# A minibinder against GbsR

Let's begin with an arginine. It sits in a site made largely of greasy side chains, a positive charge among leucines, phenylalanines and tryptophans. It belongs to our target, GbsR, a MarR-family DNA-binding transcriptional regulator from Crossiella.

Here is the target sequence: MTGPTPPARDEAAVARFVERFALILTDAGWPRMPSRIFASLLASDDGTRTAADLATHLQISPAAVSGGVRYLTDIGLATKERSPGARRDHYRVRDDLWFETLMRREQQISRWVQSVKEGIQAVGPTTPAGHRLELTRDFFEFLQTELPTLVANWQRPSPP

And here is our starting design, a 63-residue minibinder: SSSDSEARIAFIMVFFRLIRLQDLIENPGDDPDSEEAIAKAMEALKKSIEDAKEVLERRRQED

Predicted starting complex, target first:
Amino acid sequence: MTGPTPPARDEAAVARFVERFALILTDAGWPRMPSRIFASLLASDDGTRTAADLATHLQISPAAVSGGVRYLTDIGLATKERSPGARRDHYRVRDDLWFETLMRREQQISRWVQSVKEGIQAVGPTTPAGHRLELTRDFFEFLQTELPTLVANWQRPSPP
Amino acid sequence: SSSDSEARIAFIMVFFRLIRLQDLIENPGDDPDSEEAIAKAMEALKKSIEDAKEVLERRRQED
Repeated sequence: MTGPTPPARDEAAVARFVERFALILTDAGWPRMPSRIFASLLASDDGTRTAADLATHLQISPAAVSGGVRYLTDIGLATKERSPGARRDHYRVRDDLWFETLMRREQQISRWVQSVKEGIQAVGPTTPAGHRLELTRDFFEFLQTELPTLVANWQRPSPP
Repeated sequence: SSSDSEARIAFIMVFFRLIRLQDLIENPGDDPDSEEAIAKAMEALKKSIEDAKEVLERRRQED
């Protein structure tokens, strides 16, 4: 019979993904070091690495690792864990919370919609400024519809 | 699965683009190009949402 499947991981390809994805995140406005750390965690098989693994994998200082993981934990995308009996912390990507993080932002979008509606009243809906604000309102209302739908479609059905 | 990984990445991009837009709106600073940056961020977010919808529909049809 044929042999086993090819190795699951190509570490050179993983390294290229990490740097390329980090660049995409940085171009989207994220700080570079948290972006590289997040990409590295996302690319790990179980979503976790130690600080030493991150430093070695990304060839960065312990201080850079500390700053980058703090950024990620502050915004809820990663957690710091210590296993019983282990002397080293692990950092984990939190798949279970980022959908909740998107939903928390719905309240902020609602405030944006209210502010834009008040602005339309202030400048007049038929003025050039009013027309621009209407387009902005329409976009925020599009977000209010689409983001909960994306979350619902992503989540697996709850077990009975 | 491969479709779950694709959907995960698509969702990450929606999340990052939303956070970027929020930051631009709520912390414009003294950037004279903030209005243009906001418009670009809105378009990028819209595209990311459309991409995510396509990925999730493919995943649903594969079930």

The arginine is the target's R105, and the binder brings two helices to the surface around it. Every structure and outcome here comes from a prediction, with no assay behind it. Each step mutates the binder and is compared with the baseline, the best design so far.

## Helix 1 and its aromatic neighbors

We start with A7->G + Q22->L. The binder's A7 rests on the target's W154, while Q22 hydrogen-bonds to R105 and lies against Q108 and W112. With this pair in place, the binder is predicted to bind more loosely. Glycine hardly reaches W154, and leucine keeps glutamine's neighbors and adds I109 but cannot hydrogen-bond. Either loss could be responsible, so we keep the baseline.

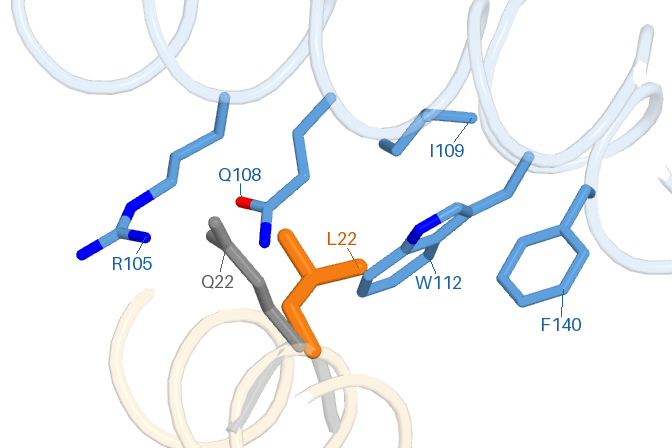
Q22->L beside the target's R105, Q108 and W112, with the old side chain gray, the new one orange and target residues blue. The close-ups each come from a single predicted structure, whose polar contacts are dashed; some don't hold up in repeat predictions, and the text doesn't count them.

Next is F16->H, where the phenylalanine leans on the target's W30. The model says this weakens the interface, and we leave it behind. Histidine still meets W30 and even hydrogen-bonds to the backbone of G29. Perhaps that bond cannot repay the cost of putting a polar ring in a greasy spot.

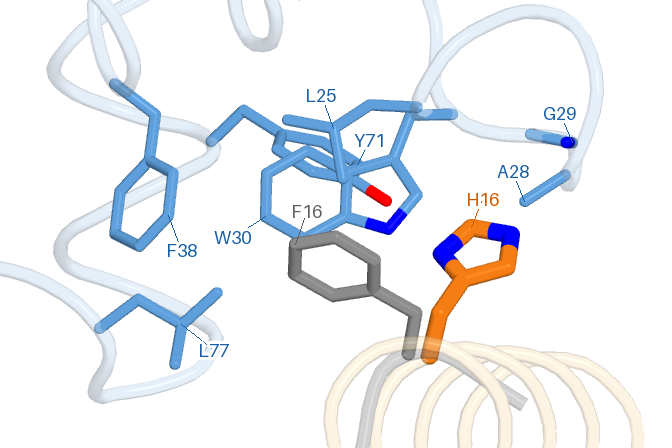
F16->H near the target's G29 and W30.

Now take F11->I, replacing a ring that touches the target's L150, V151 and W154. Here we get a predicted gain in affinity, and a new baseline. Isoleucine retains L150 and W154, while the binder's F15 picks up V151 and its F16 reaches L77. A smaller side chain may let the helix settle more comfortably.

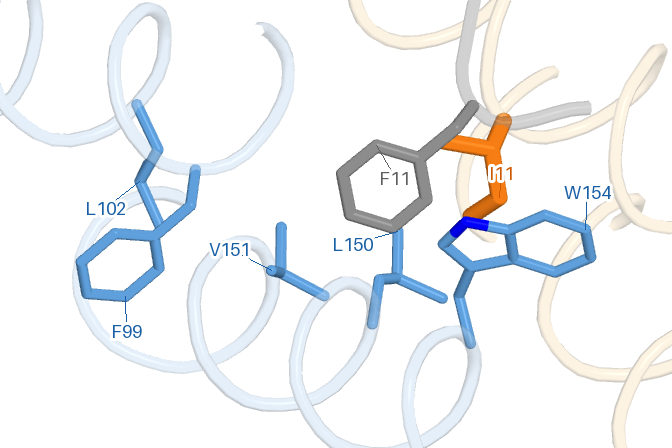
F11->I beside the target's L150, V151 and W154.

## Helix 2, the tail and the arginine

This step is A7->G + I49->S. A7 touches the target's W154, and I49, on helix 2, nestles among F142, E146, L147 and L150. The predicted effect is strongly unfavorable, so the baseline stays. The model cannot place the binder with confidence, leaving no contacts to read. Serine plausibly removes a hydrophobic anchor, but glycine may also loosen helix 1, and we cannot separate them.

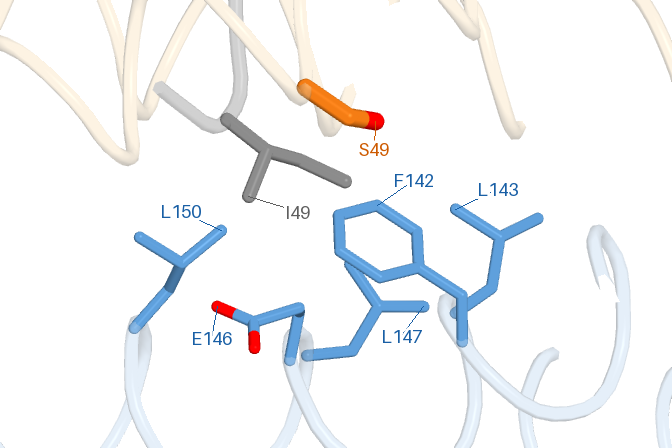
I49->S among the target's F142, E146, L147 and L150.

Out at the binder's tail, we try D63->Q. The aspartate hydrogen-bonds to the target's S158 and touches P159. With glutamine there, the binder is expected to bind much as before, and we keep aspartate. Only a contact with S158 remains, suggesting that the hydrogen bond between these chain ends contributes little.

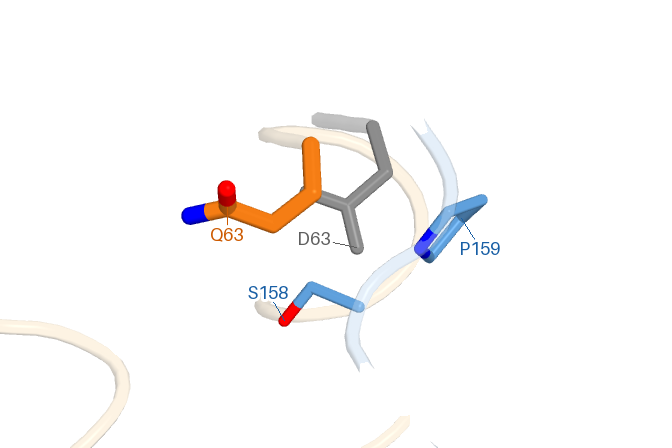
D63->Q near the target's S158 and P159.

Then comes Q22->E + K46->R. Q22 hydrogen-bonds to the target's R105 and touches Q108 and W112, while K46 only grazes F139 and F142. The model says the pair strengthens the interface, and both mutations join the baseline. Glutamate forms a salt bridge with R105 and stays against W112, while the binder's new arginine lies on both phenylalanines. Charge pairing and better packing are both reasonable explanations, and this step does not tell them apart.

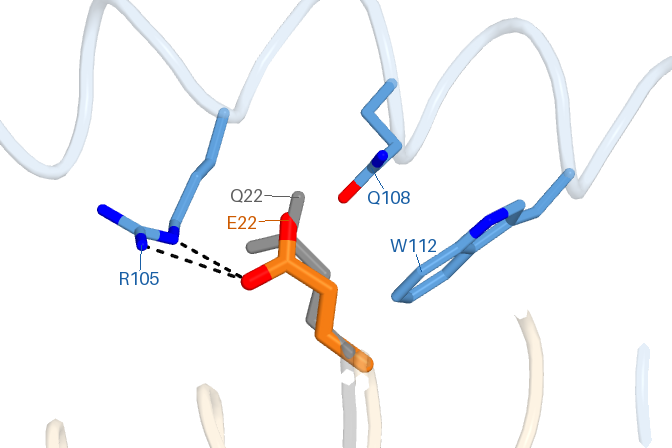
Q22->E beside the target's R105, Q108 and W112.

## The W30 loop and the edges of the site

We return to helix 1 with F16->V. In this baseline the ring touches the target's L25, W30, F38 and L77. The result is a predicted rise in affinity, so valine is carried forward. It keeps L25 and W30, and its backbone now hydrogen-bonds to W30. Although it touches less, a compact nonpolar side chain may allow a closer approach to the loop.

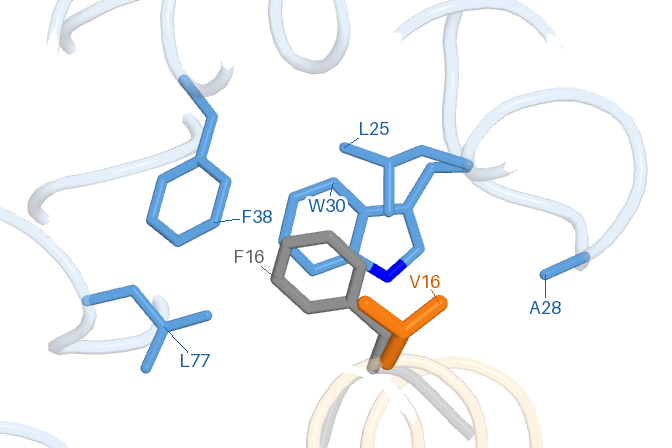
F16->V near the target's L25, W30, F38 and L77.

What about D63->E? By now the aspartate has no consistent partner on the target. The computed effect on binding is neutral, and the baseline stands. Glutamate finds no lasting partner either, as you might expect of a mobile tail.

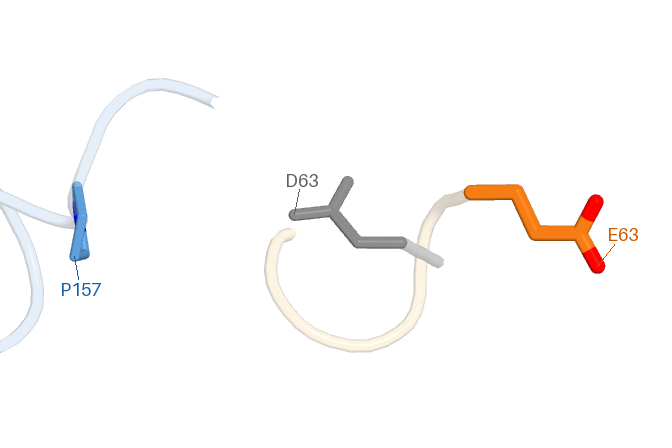
D63->E near the target's P157.

Consider V16->L + E22->Y. V16 touches the target's L25 and W30, with that backbone hydrogen bond, and E22 pairs with R105 and rests on W112. Once these go in, the binder is predicted to bind far more loosely, so we keep neither. Leucine retains the packing but loses the hydrogen bond. Tyrosine adds Q108 and I109 and bonds to the backbone of R105, but the salt bridge is gone. Two polar links disappear together, and either or both may explain the drop.

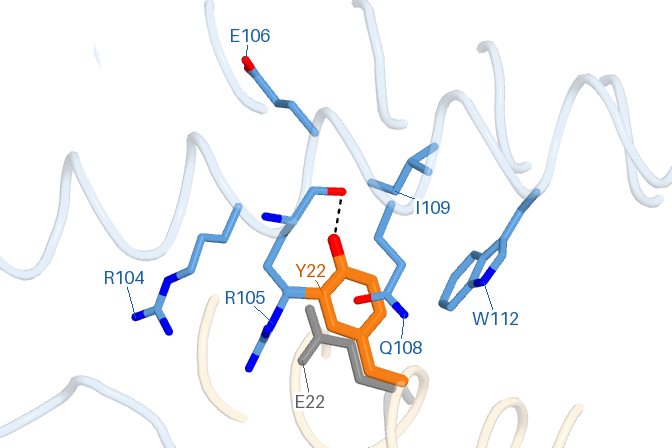
E22->Y among the target's R105, Q108, I109 and W112.

Now V16->W by itself, again replacing the valine against the target's L25 and W30. The model predicts a weaker interface, and valine stays. Tryptophan spreads onto A28 and G29, but the backbone bond to W30 vanishes and the binder's R17 loses A28. Its bulk probably holds the helix away from the loop.

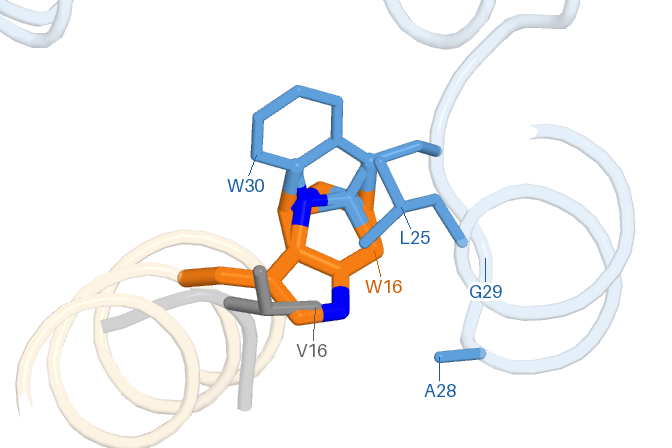
V16->W against the target's L25, A28, G29 and W30.

Next door we have R17->Q, where the arginine lies on the target's A28. We see essentially no change in predicted affinity, so the baseline holds. Glutamine only brushes A28, which suggests that this contact carries little weight.

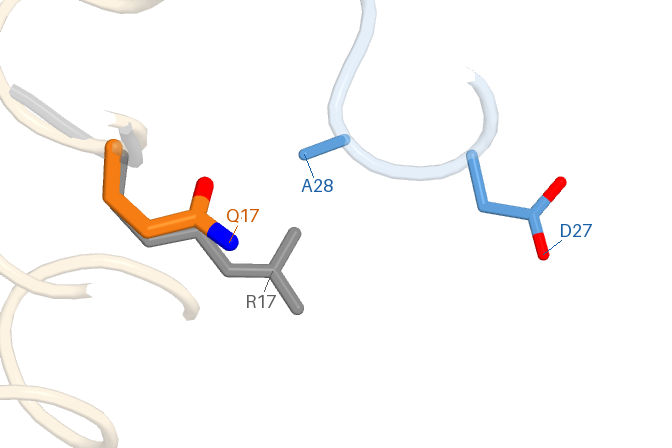
R17->Q near the target's D27 and A28.

A turn along the helix is R20->H, at an arginine touching the target's G29. For binding, this comes out neutral in the model, and we keep arginine. Histidine meets both A28 and G29, so this rim seems to tolerate quite different side chains.

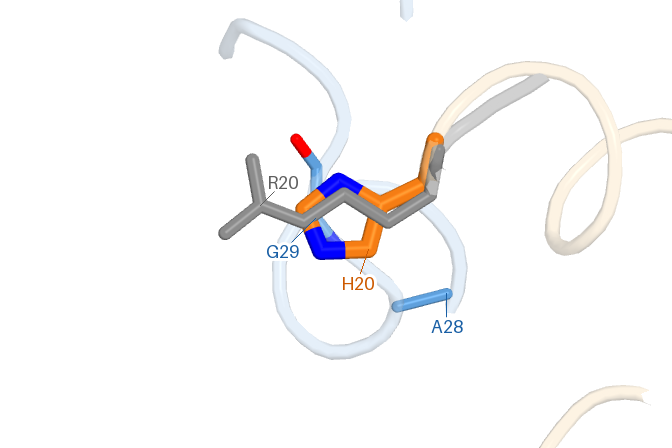
R20->H beside the target's A28 and G29.

## The patch around W98 and L102

Here is F15->L + L21->F. F15 sits among the target's W98, T101, L102 and V151, and L21 touches W112. With both changes, the binder is expected to hold the target less tightly, and we pass them over. Leucine keeps only W98 and L102, while the new phenylalanine adds F139 and F140. The binder's I11 also loses W98 and W154. The helix may be shifting, though we cannot say which mutation moves it.

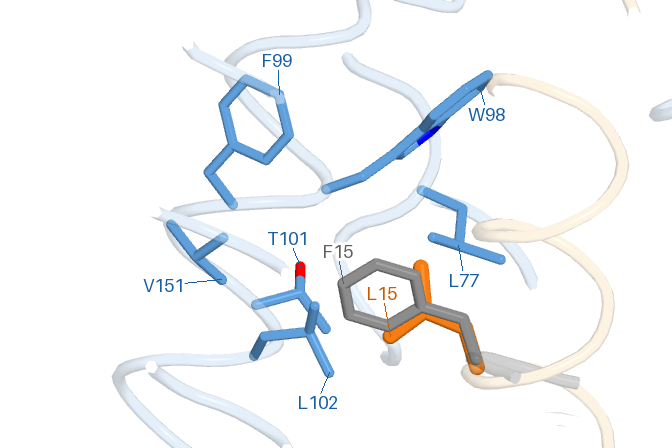
F15->L near the target's W98, T101, L102 and V151.

We turn to F15->R + I19->T. F15 occupies that same patch, and I19 touches the target's I75, L77 and R105. The model says the interface weakens, so the baseline remains. The new arginine hydrogen-bonds to the backbone of I75 but leaves W98 and brings its charge close to R105. Threonine retains only I75. Repulsion and lost hydrophobic packing could both contribute.

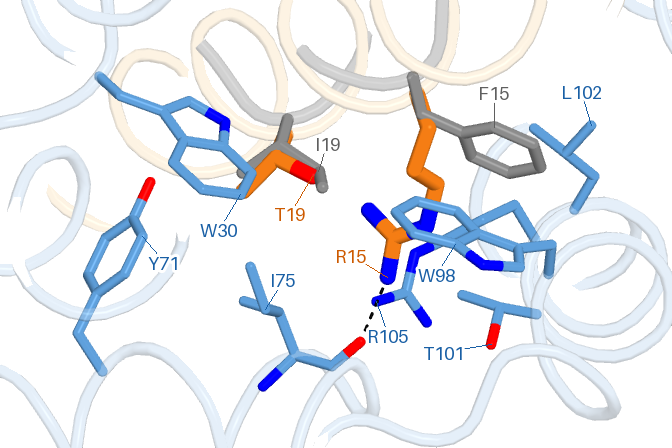
F15->R + I19->T near the target's I75, W98, L102 and R105.

With I11->V, we trim an isoleucine that now touches the target's W98 and W154. Predicted affinity is about the same, and isoleucine stays. Valine keeps only W154, which suggests that a small branched side chain is enough here.

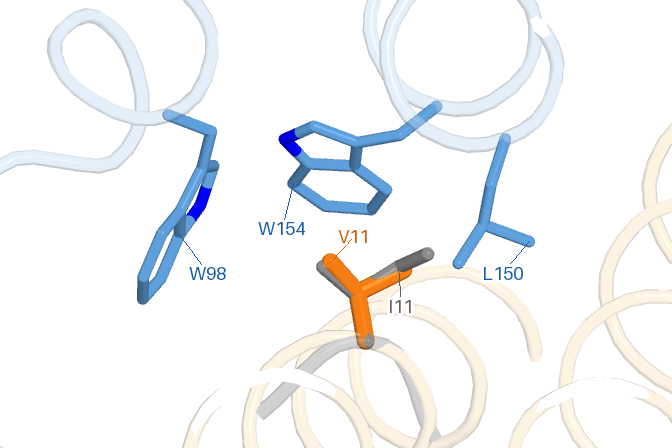
I11->V near the target's W98, L150 and W154.

And we try F15->V alone, removing the ring from the target's W98, T101, L102 and V151. The modelled effect is neutral, so we keep phenylalanine. Valine holds W98 and L102 and reaches L77. The ring appears dispensable, which cautions us against blaming the earlier paired losses simply on its removal.

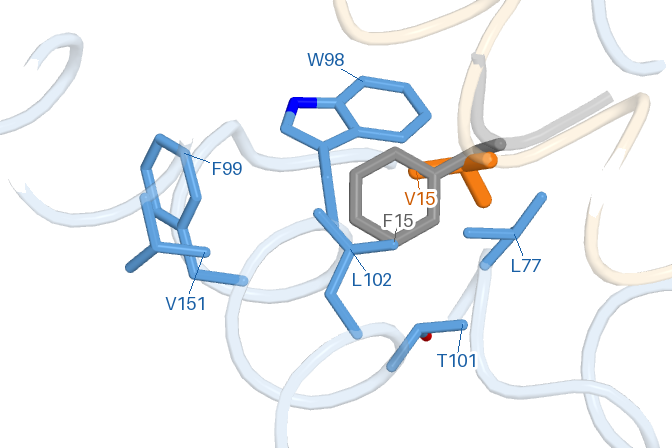
F15->V near the target's L77, W98 and L102.

## The interface as a whole

The best design carries F11->I + F16->V + Q22->E + K46->R. It is predicted to bind far better than the start, with a confidently modelled interface.

Here is its sequence: SSSDSEARIAIIMVFVRLIRLEDLIENPGDDPDSEEAIAKAMEALRKSIEDAKEVLERRRQED

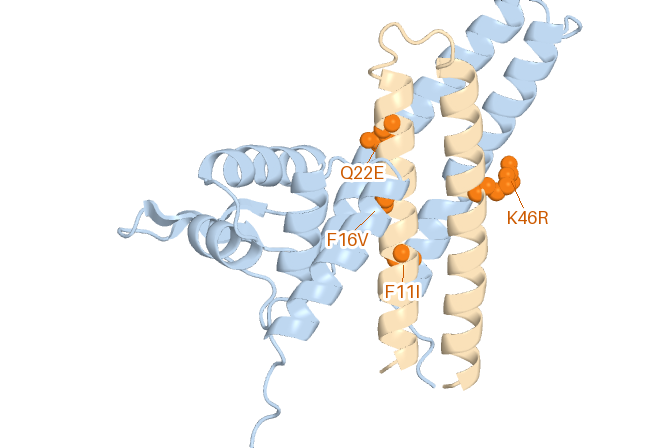
The final complex, with the target pale blue, the binder pale orange and the side chains that differ from the start as orange spheres.

So what does this target want? The predictions favor compact hydrophobic side chains at two binder positions: isoleucine or valine at 11, against the target's W154, and valine at 16, against L25 and W30. At binder position 15, either phenylalanine or valine serves to cover the target's W98 and L102.

They also favor a glutamate at binder position 22, facing the target's R105, together with an arginine at 46 on F139, though we only see those as a pair. On helix 2, the binder's L45, I49 and L56 line the target's hydrophobic stretch from F139 to W154 and are sensible to preserve. Binder positions 17, 20 and 63 tolerate the swaps we see.

What the predictions discourage is a ring at binder position 11 or 16. More tentatively, since the evidence comes from paired mutations, avoid glycine at 7, a positive charge at 15, leucine or tyrosine at 22, and a small polar residue at 49. On this surface, modelled binding seems to depend more on how well a side chain fits than on how much it touches.